The target is a DUF3168 domain-containing protein from Moraxella, possibly just one domain of it, and the binder is a helical minibinder of 68 residues.

Target sequence: MNASHLIYTALSPLVSGQVYPYFIPETADDMPPYVIYQIISTMPITTLDGITHHERVRMQLDAYHSDYDELLTLYGEILDSFDKLPMSEHDGTQFSYDDGLYRASIDVLFNHTAK

Starting binder: SKLERRLAQLRRVADRLAELGLIPPTDDPSEMVERLQRYAEENGFVDEEVRREFERIRARLREEAARN

In silico complex, binder last:
Amino acid sequence: MNASHLIYTALSPLVSGQVYPYFIPETADDMPPYVIYQIISTMPITTLDGITHHERVRMQLDAYHSDYDELLTLYGEILDSFDKLPMSEHDGTQFSYDDGLYRASIDVLFNHTAK
Amino acid sequence: SKLERRLAQLRRVADRLAELGLIPPTDDPSEMVERLQRYAEENGFVDEEVRREFERIRARLREEAARN
Repeated sequence: MNASHLIYTALSPLVSGQVYPYFIPETADDMPPYVIYQIISTMPITTLDGITHHERVRMQLDAYHSDYDELLTLYGEILDSFDKLPMSEHDGTQFSYDDGLYRASIDVLFNHTAK
Repeated sequence: SKLERRLAQLRRVADRLAELGLIPPTDDPSEMVERLQRYAEENGFVDEEVRREFERIRARLREEAARN
């Protein structure tokens, strides 16, 4: 299971399956809530036995909602989901509002085994 | 429009990558999408379905440029 599938599986229940990489697909509805995610970078995890199939993933997620309090609830649920990932780290979040939507831009790191 | 929203979403990612020195910065939307797509593909971060969505955005941008 790759890192993208891991994220989809973890977050899909929170937003009725509206979890997309990079941007909303042409055919999808722009109705909040939804999550956009993207892998920013990966770094292989090296052990005494050399490079492994394990990697440290840095990911950015943008969670959108039309209501601020609902966005904060979703944000907390997303952080709870990340706490379950291996060696997860919440590196920061920025909140914004534009184009009629509230957004939480969440920066996280976690370990993933490519297999 | 949906295109504008998709470009805004991509702009946020591209700006983050440029800030980290991972891609060159640009104000041109076409260059932005191309550079982001190249980075994602070179690193194996996208599958065929997502690649096709990138190509649709690029095609829409070429159509907009041709109209002007």

The site spans several target strands, including Y34, I36 to T42 and R58 to Y64, together with a loop carrying Y22, F23 and E26. All structures and outcomes here are computed predictions, and none has been checked by experiment. Each mutant is built on the current lead, the best design so far, and compared with it.

## Mutant 1: R5I+R6P

Can R5I+R6P out-bind the starting design?

Result: No, it is predicted to fall far short. These helix 1 arginines originally form salt bridges, R5 with target D30 and D99, and R6 with target E26. The mutant has no reliable bound arrangement. Lost charge pairing and a helix-disrupting proline are both plausible causes, but the edits cannot be separated.

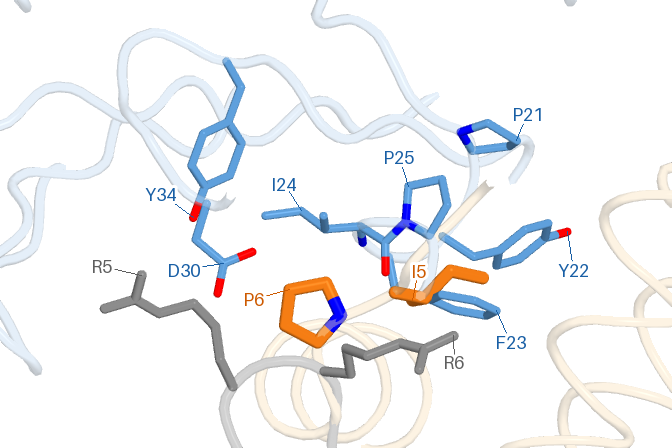
R5I+R6P laid onto the earlier design's pose near target F23, I24 and D30, with old side chains gray, new ones orange and target residues blue. Dashes in these pictures mark polar contacts in a single prediction; the discussion ignores those that don't recur across predictions.

## Mutant 2: E53Y

What is the predicted binding outcome of E53Y?

Result: A reduction. In helix 3, E53 rests against target F23 and P25 and hydrogen-bonds to the backbone of E26. Tyrosine adds packing on target P21 but drops that bond, while binder K2 and R6 also lose polar links to the loop. The extra packing apparently cannot compensate.

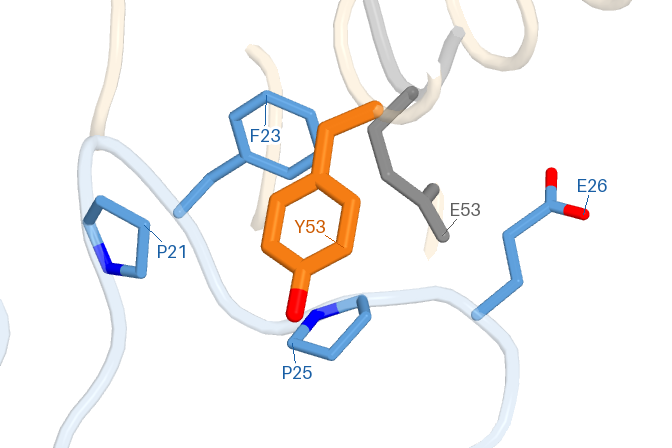
E53Y beside target P21, F23, P25 and E26.

## Mutant 3: R12L+F45W

What is the verdict on R12L+F45W: tighter, looser or the same predicted binding?

Result: Tighter, and the pair becomes the current lead. In helix 1, leucine gives up arginine's hydrogen bond to target Y64 but still touches target R103, without the like-charge pairing. In the binder loop, tryptophan covers target I39, I40 and S41, where phenylalanine covered I39, S41 and T42. Either reduced repulsion or the broader ring could be responsible.

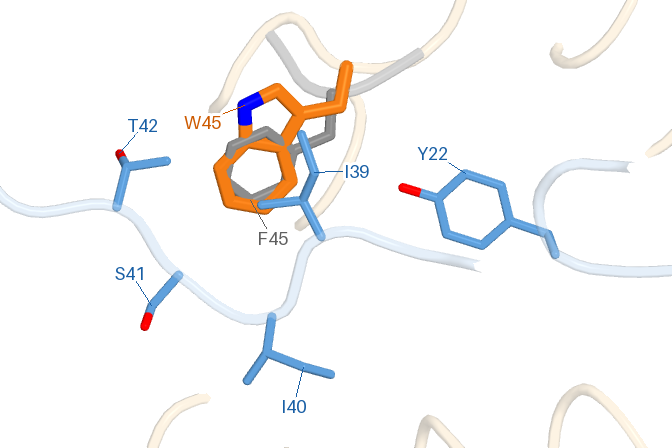
F45W beside target I39, I40, S41 and T42.

## Mutant 4: Q9F

Can Q9F out-bind the current lead?

Result: No, its predicted binding is much weaker. Q9, in helix 1, touches target I36 and hydrogen-bonds to Y34 and the I24 backbone. Phenylalanine meets target Y22, I36, D62 and Y64 but forms no hydrogen bonds, probably leaving polar groups covered without partners.

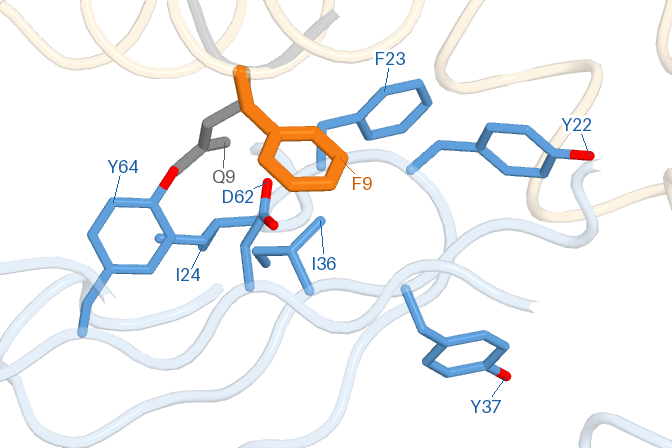
Q9F among target Y22, I36, D62 and Y64.

## Mutant 5: Q9K

What does Q9K do to predicted binding?

Result: It reduces it. Lysine keeps the hydrogen bond to target Y34 and lies against I36 and Y64, but loses the I24 backbone bond. Binder R5 also lets go of target D99. A long, charged side chain seems poorly suited to this aromatic-lined spot.

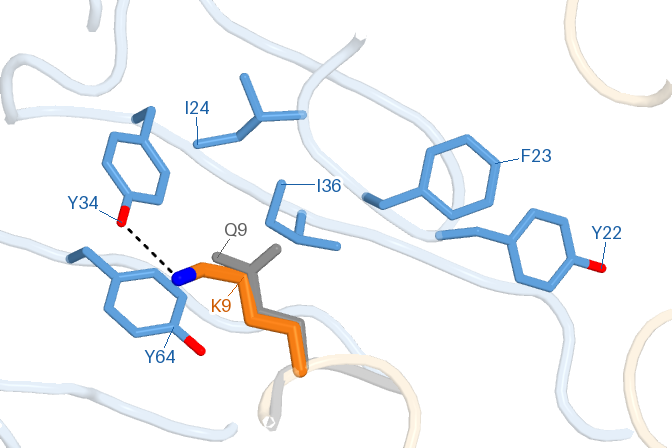
Q9K among target I24, Y34, I36 and Y64.

## Mutant 6: V13S

Is V13S predicted to bind more tightly, more loosely or the same?

Result: About the same. Valine and serine both touch target Q38 from helix 1, suggesting that valine's small hydrophobic surface contributes little here.

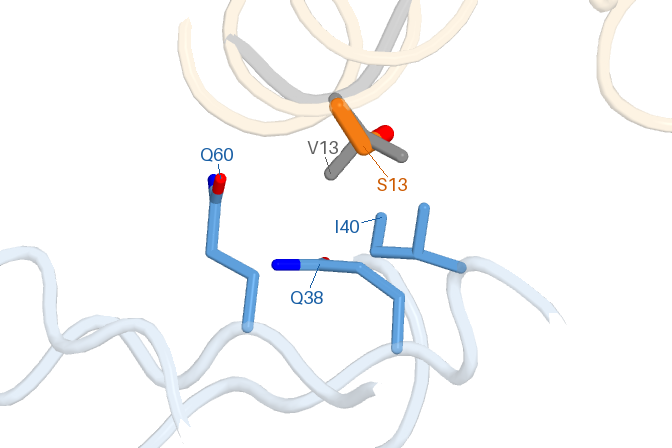
V13S near target Q38, I40 and Q60.

## Mutant 7: A40K

Can the A40K mutant beat the current lead?

Result: No, it is predicted to bind far less well. Binder A40, in helix 2, sits against target Y22. Lysine retains that contact and adds a hydrogen bond to the target I39 backbone, while binder V46 loses Y22. The contacts alone do not explain so large a drop, though crowding or a buried charge might.

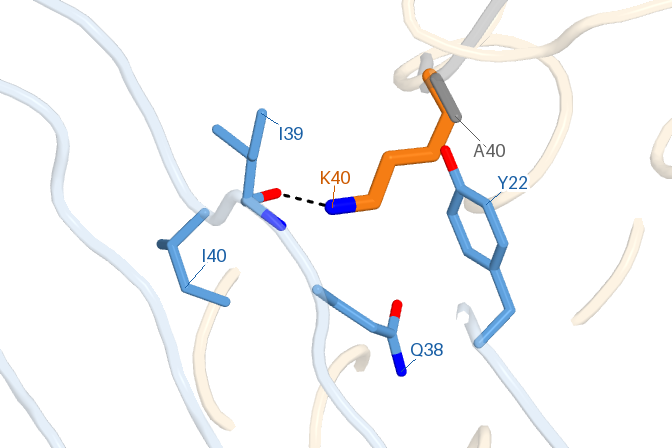
A40K beside target Y22 and I39.

## Mutant 8: Q9D+R16K

What is the expected binding outcome of Q9D+R16K?

Result: A reduction. Aspartate replaces glutamine's contacts with a hydrogen bond to target Y64. Farther along helix 1, lysine preserves arginine's salt bridge to target D107, touches I40 and no longer sits close to R58. Those changes at binder position 16 look harmless, making aspartate the likelier cause, but neither edit is isolated.

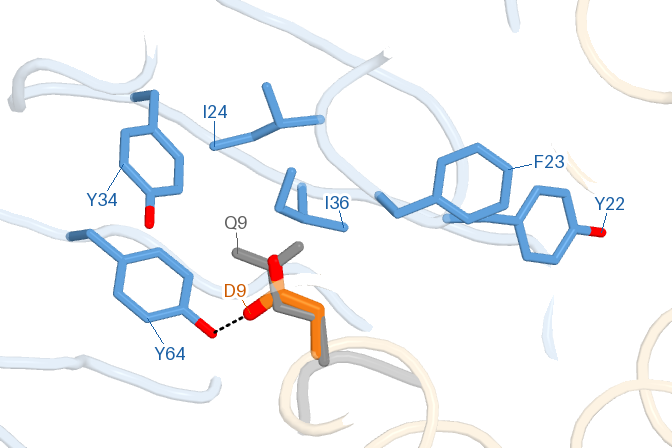
Q9D near target I24, Y34, I36 and Y64.

## Mutant 9: R6H

What is the verdict on R6H: tighter, looser or the same in the model?

Result: Looser. Histidine still touches target F23 and bonds to the I24 backbone, but the salt bridge to E26 disappears. Binder K2 and R5 lose backbone bonds to the target too. Arginine's reach and charge probably help secure this end of helix 1.

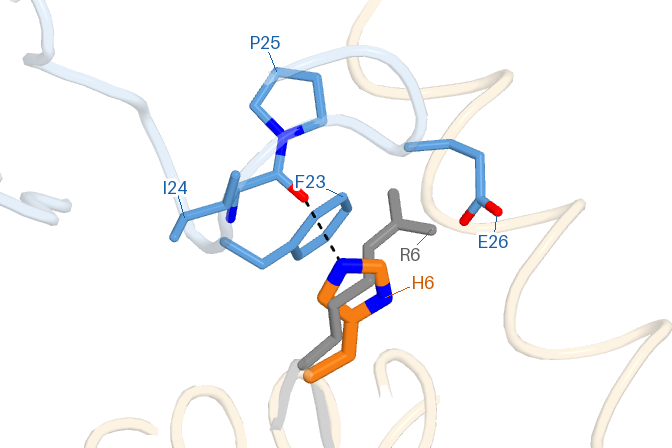
R6H beside target F23, I24 and E26.

## Mutant 10: W45I

Can W45I out-bind the current lead?

Result: No, predicted binding drops sharply. Tryptophan spreads from the binder loop across target I39, I40 and S41, whereas isoleucine reaches only I39. This strand appears to need a broad ring, with hydrophobicity alone being insufficient.

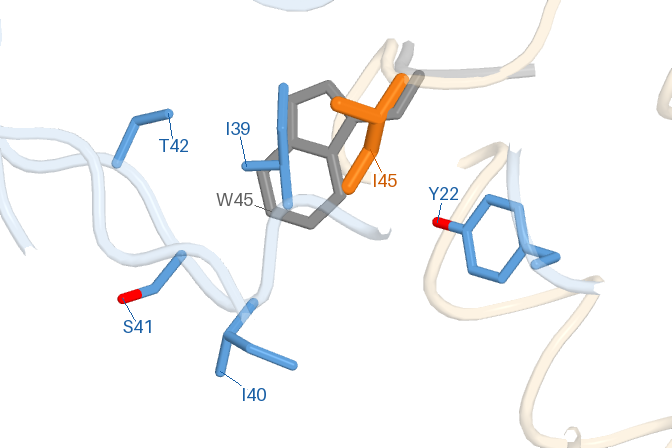
W45I beside target I39, I40 and S41.

## Mutant 11: Q9H

What is the predicted binding outcome of Q9H?

Result: An improvement, so Q9H joins the current lead. Histidine trades glutamine's hydrogen bonds to target I24 and Y34 for bonds to Q38 and Y64, while touching I36 and D62. It plausibly combines ring packing with the hydrogen bonding phenylalanine lacks, and can stay uncharged, unlike lysine or aspartate.

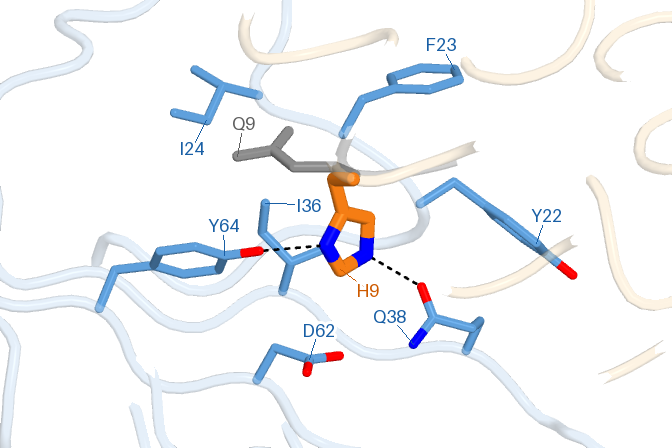
Q9H among target I36, Q38, D62 and Y64.

## Mutant 12: R60Q

Does R60Q give tighter, looser or the same predicted binding?

Result: Much the same, so arginine stays. Binder R60, in helix 3, forms a salt bridge with target E26, which glutamine only grazes. Binder K2 and R56 gain contact with E26, perhaps making up the difference.

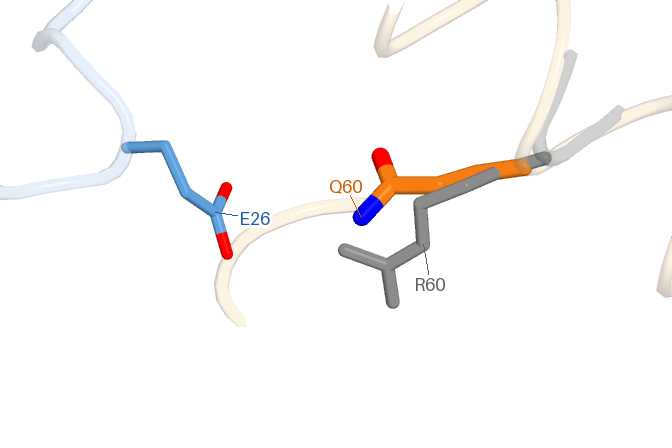
R60Q near target E26.

## Mutant 13: V46L

Can V46L out-bind the current lead?

Result: No, the prediction is roughly a tie, and valine is kept. Both side chains reach target Y22 from the binder loop, so a slightly larger aliphatic group seems to fit without adding anything useful.

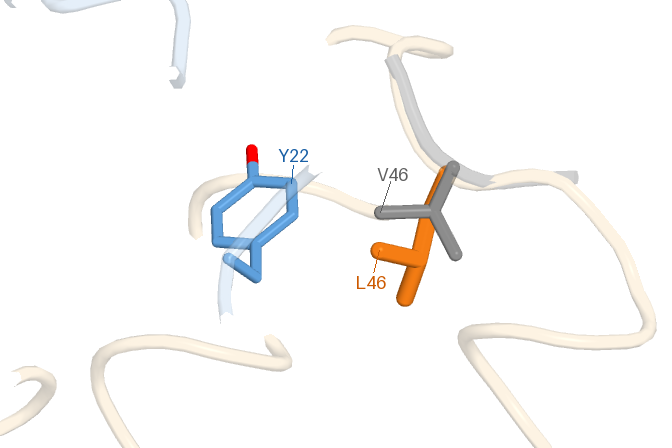
V46L beside target Y22.

## Mutant 14: V46F

What is the modelled effect of V46F on binding?

Result: A large reduction. Phenylalanine loses valine's contact with target Y22 and finds no stable replacement. Its binder neighbour W45 also comes away from target I40 and S41. The rigid ring probably disturbs the loop in a way leucine does not.

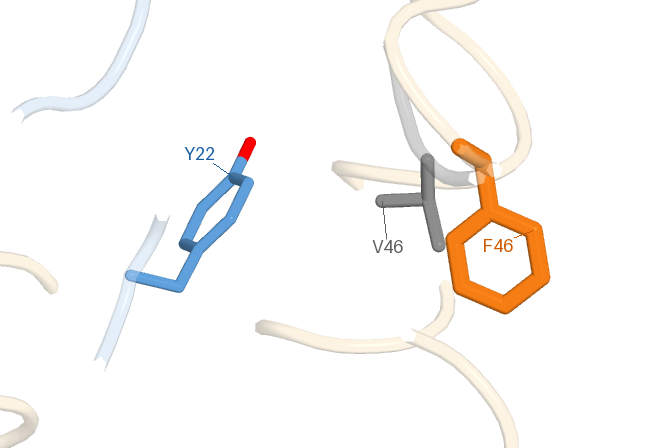
V46F near target Y22.

## Mutant 15: V13F

What is the verdict on V13F: tighter, looser or the same predicted binding?

Result: Tighter, and V13F enters the current lead. Valine touches only target Q38, while phenylalanine reaches Y22, I36, Y37, Q38, Q60 and D62 and bonds to Q38 through its own backbone. Binder H9 shifts a hydrogen bond from target Q38 to Y34. The ring likely fills space that valine and serine both leave empty.

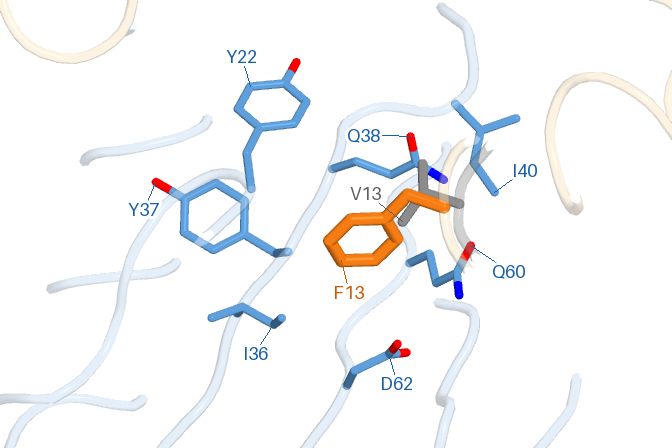
V13F among target Y22, I36, Y37, Q38, Q60 and D62.

## Mutant 16: L20E

Can L20E out-bind the current lead?

Result: No, predicted binding is about level, so leucine remains. In helix 1, L20 only brushes target I40, whereas glutamate forms a salt bridge with target R58. The cost of stripping water from these charges may cancel the benefit.

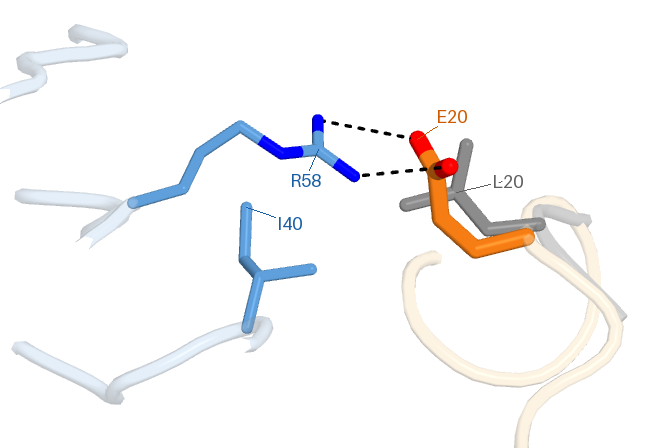
L20E near target I40 and R58.

## The best design

The best design carries Q9H+R12L+V13F+F45W. It has a confidently modelled interface and is predicted to bind far better than the starting design.

Final binder: SKLERRLAHLRLFADRLAELGLIPPTDDPSEMVERLQRYAEENGWVDEEVRREFERIRARLREEAARN

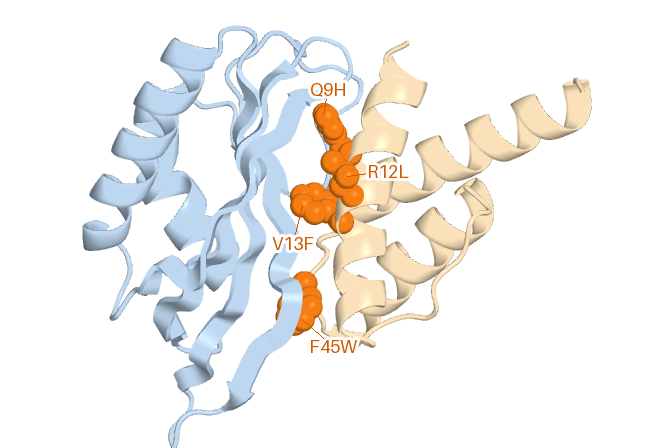
The final complex, with the target pale blue, the binder pale orange and side chains that differ from the start as orange spheres.

## What this target wants

On the target's strands, the predictions favor a large aromatic at binder position 13, a compact hydrogen-bonding ring at 9, and a broad aromatic at 45 over target I39 to T42. Leucine at binder position 12 suits target R103, although it is only assessed together with F45W.

At the target loop, they favor binder R6 paired with target E26, binder E53 bonded to the loop's backbone, a small residue at binder position 40 and a modest aliphatic at 46 against target Y22. Binder K2, L10, F54 and I57 also hold this loop in the model, but are never varied.

The predictions argue against phenylalanine or lysine at binder position 9, lysine at 40, isoleucine at 45, phenylalanine at 46, and the R5I+R6P and Q9D+R16K pairs. Salt bridges from binder positions 20 and 60 make little predicted difference.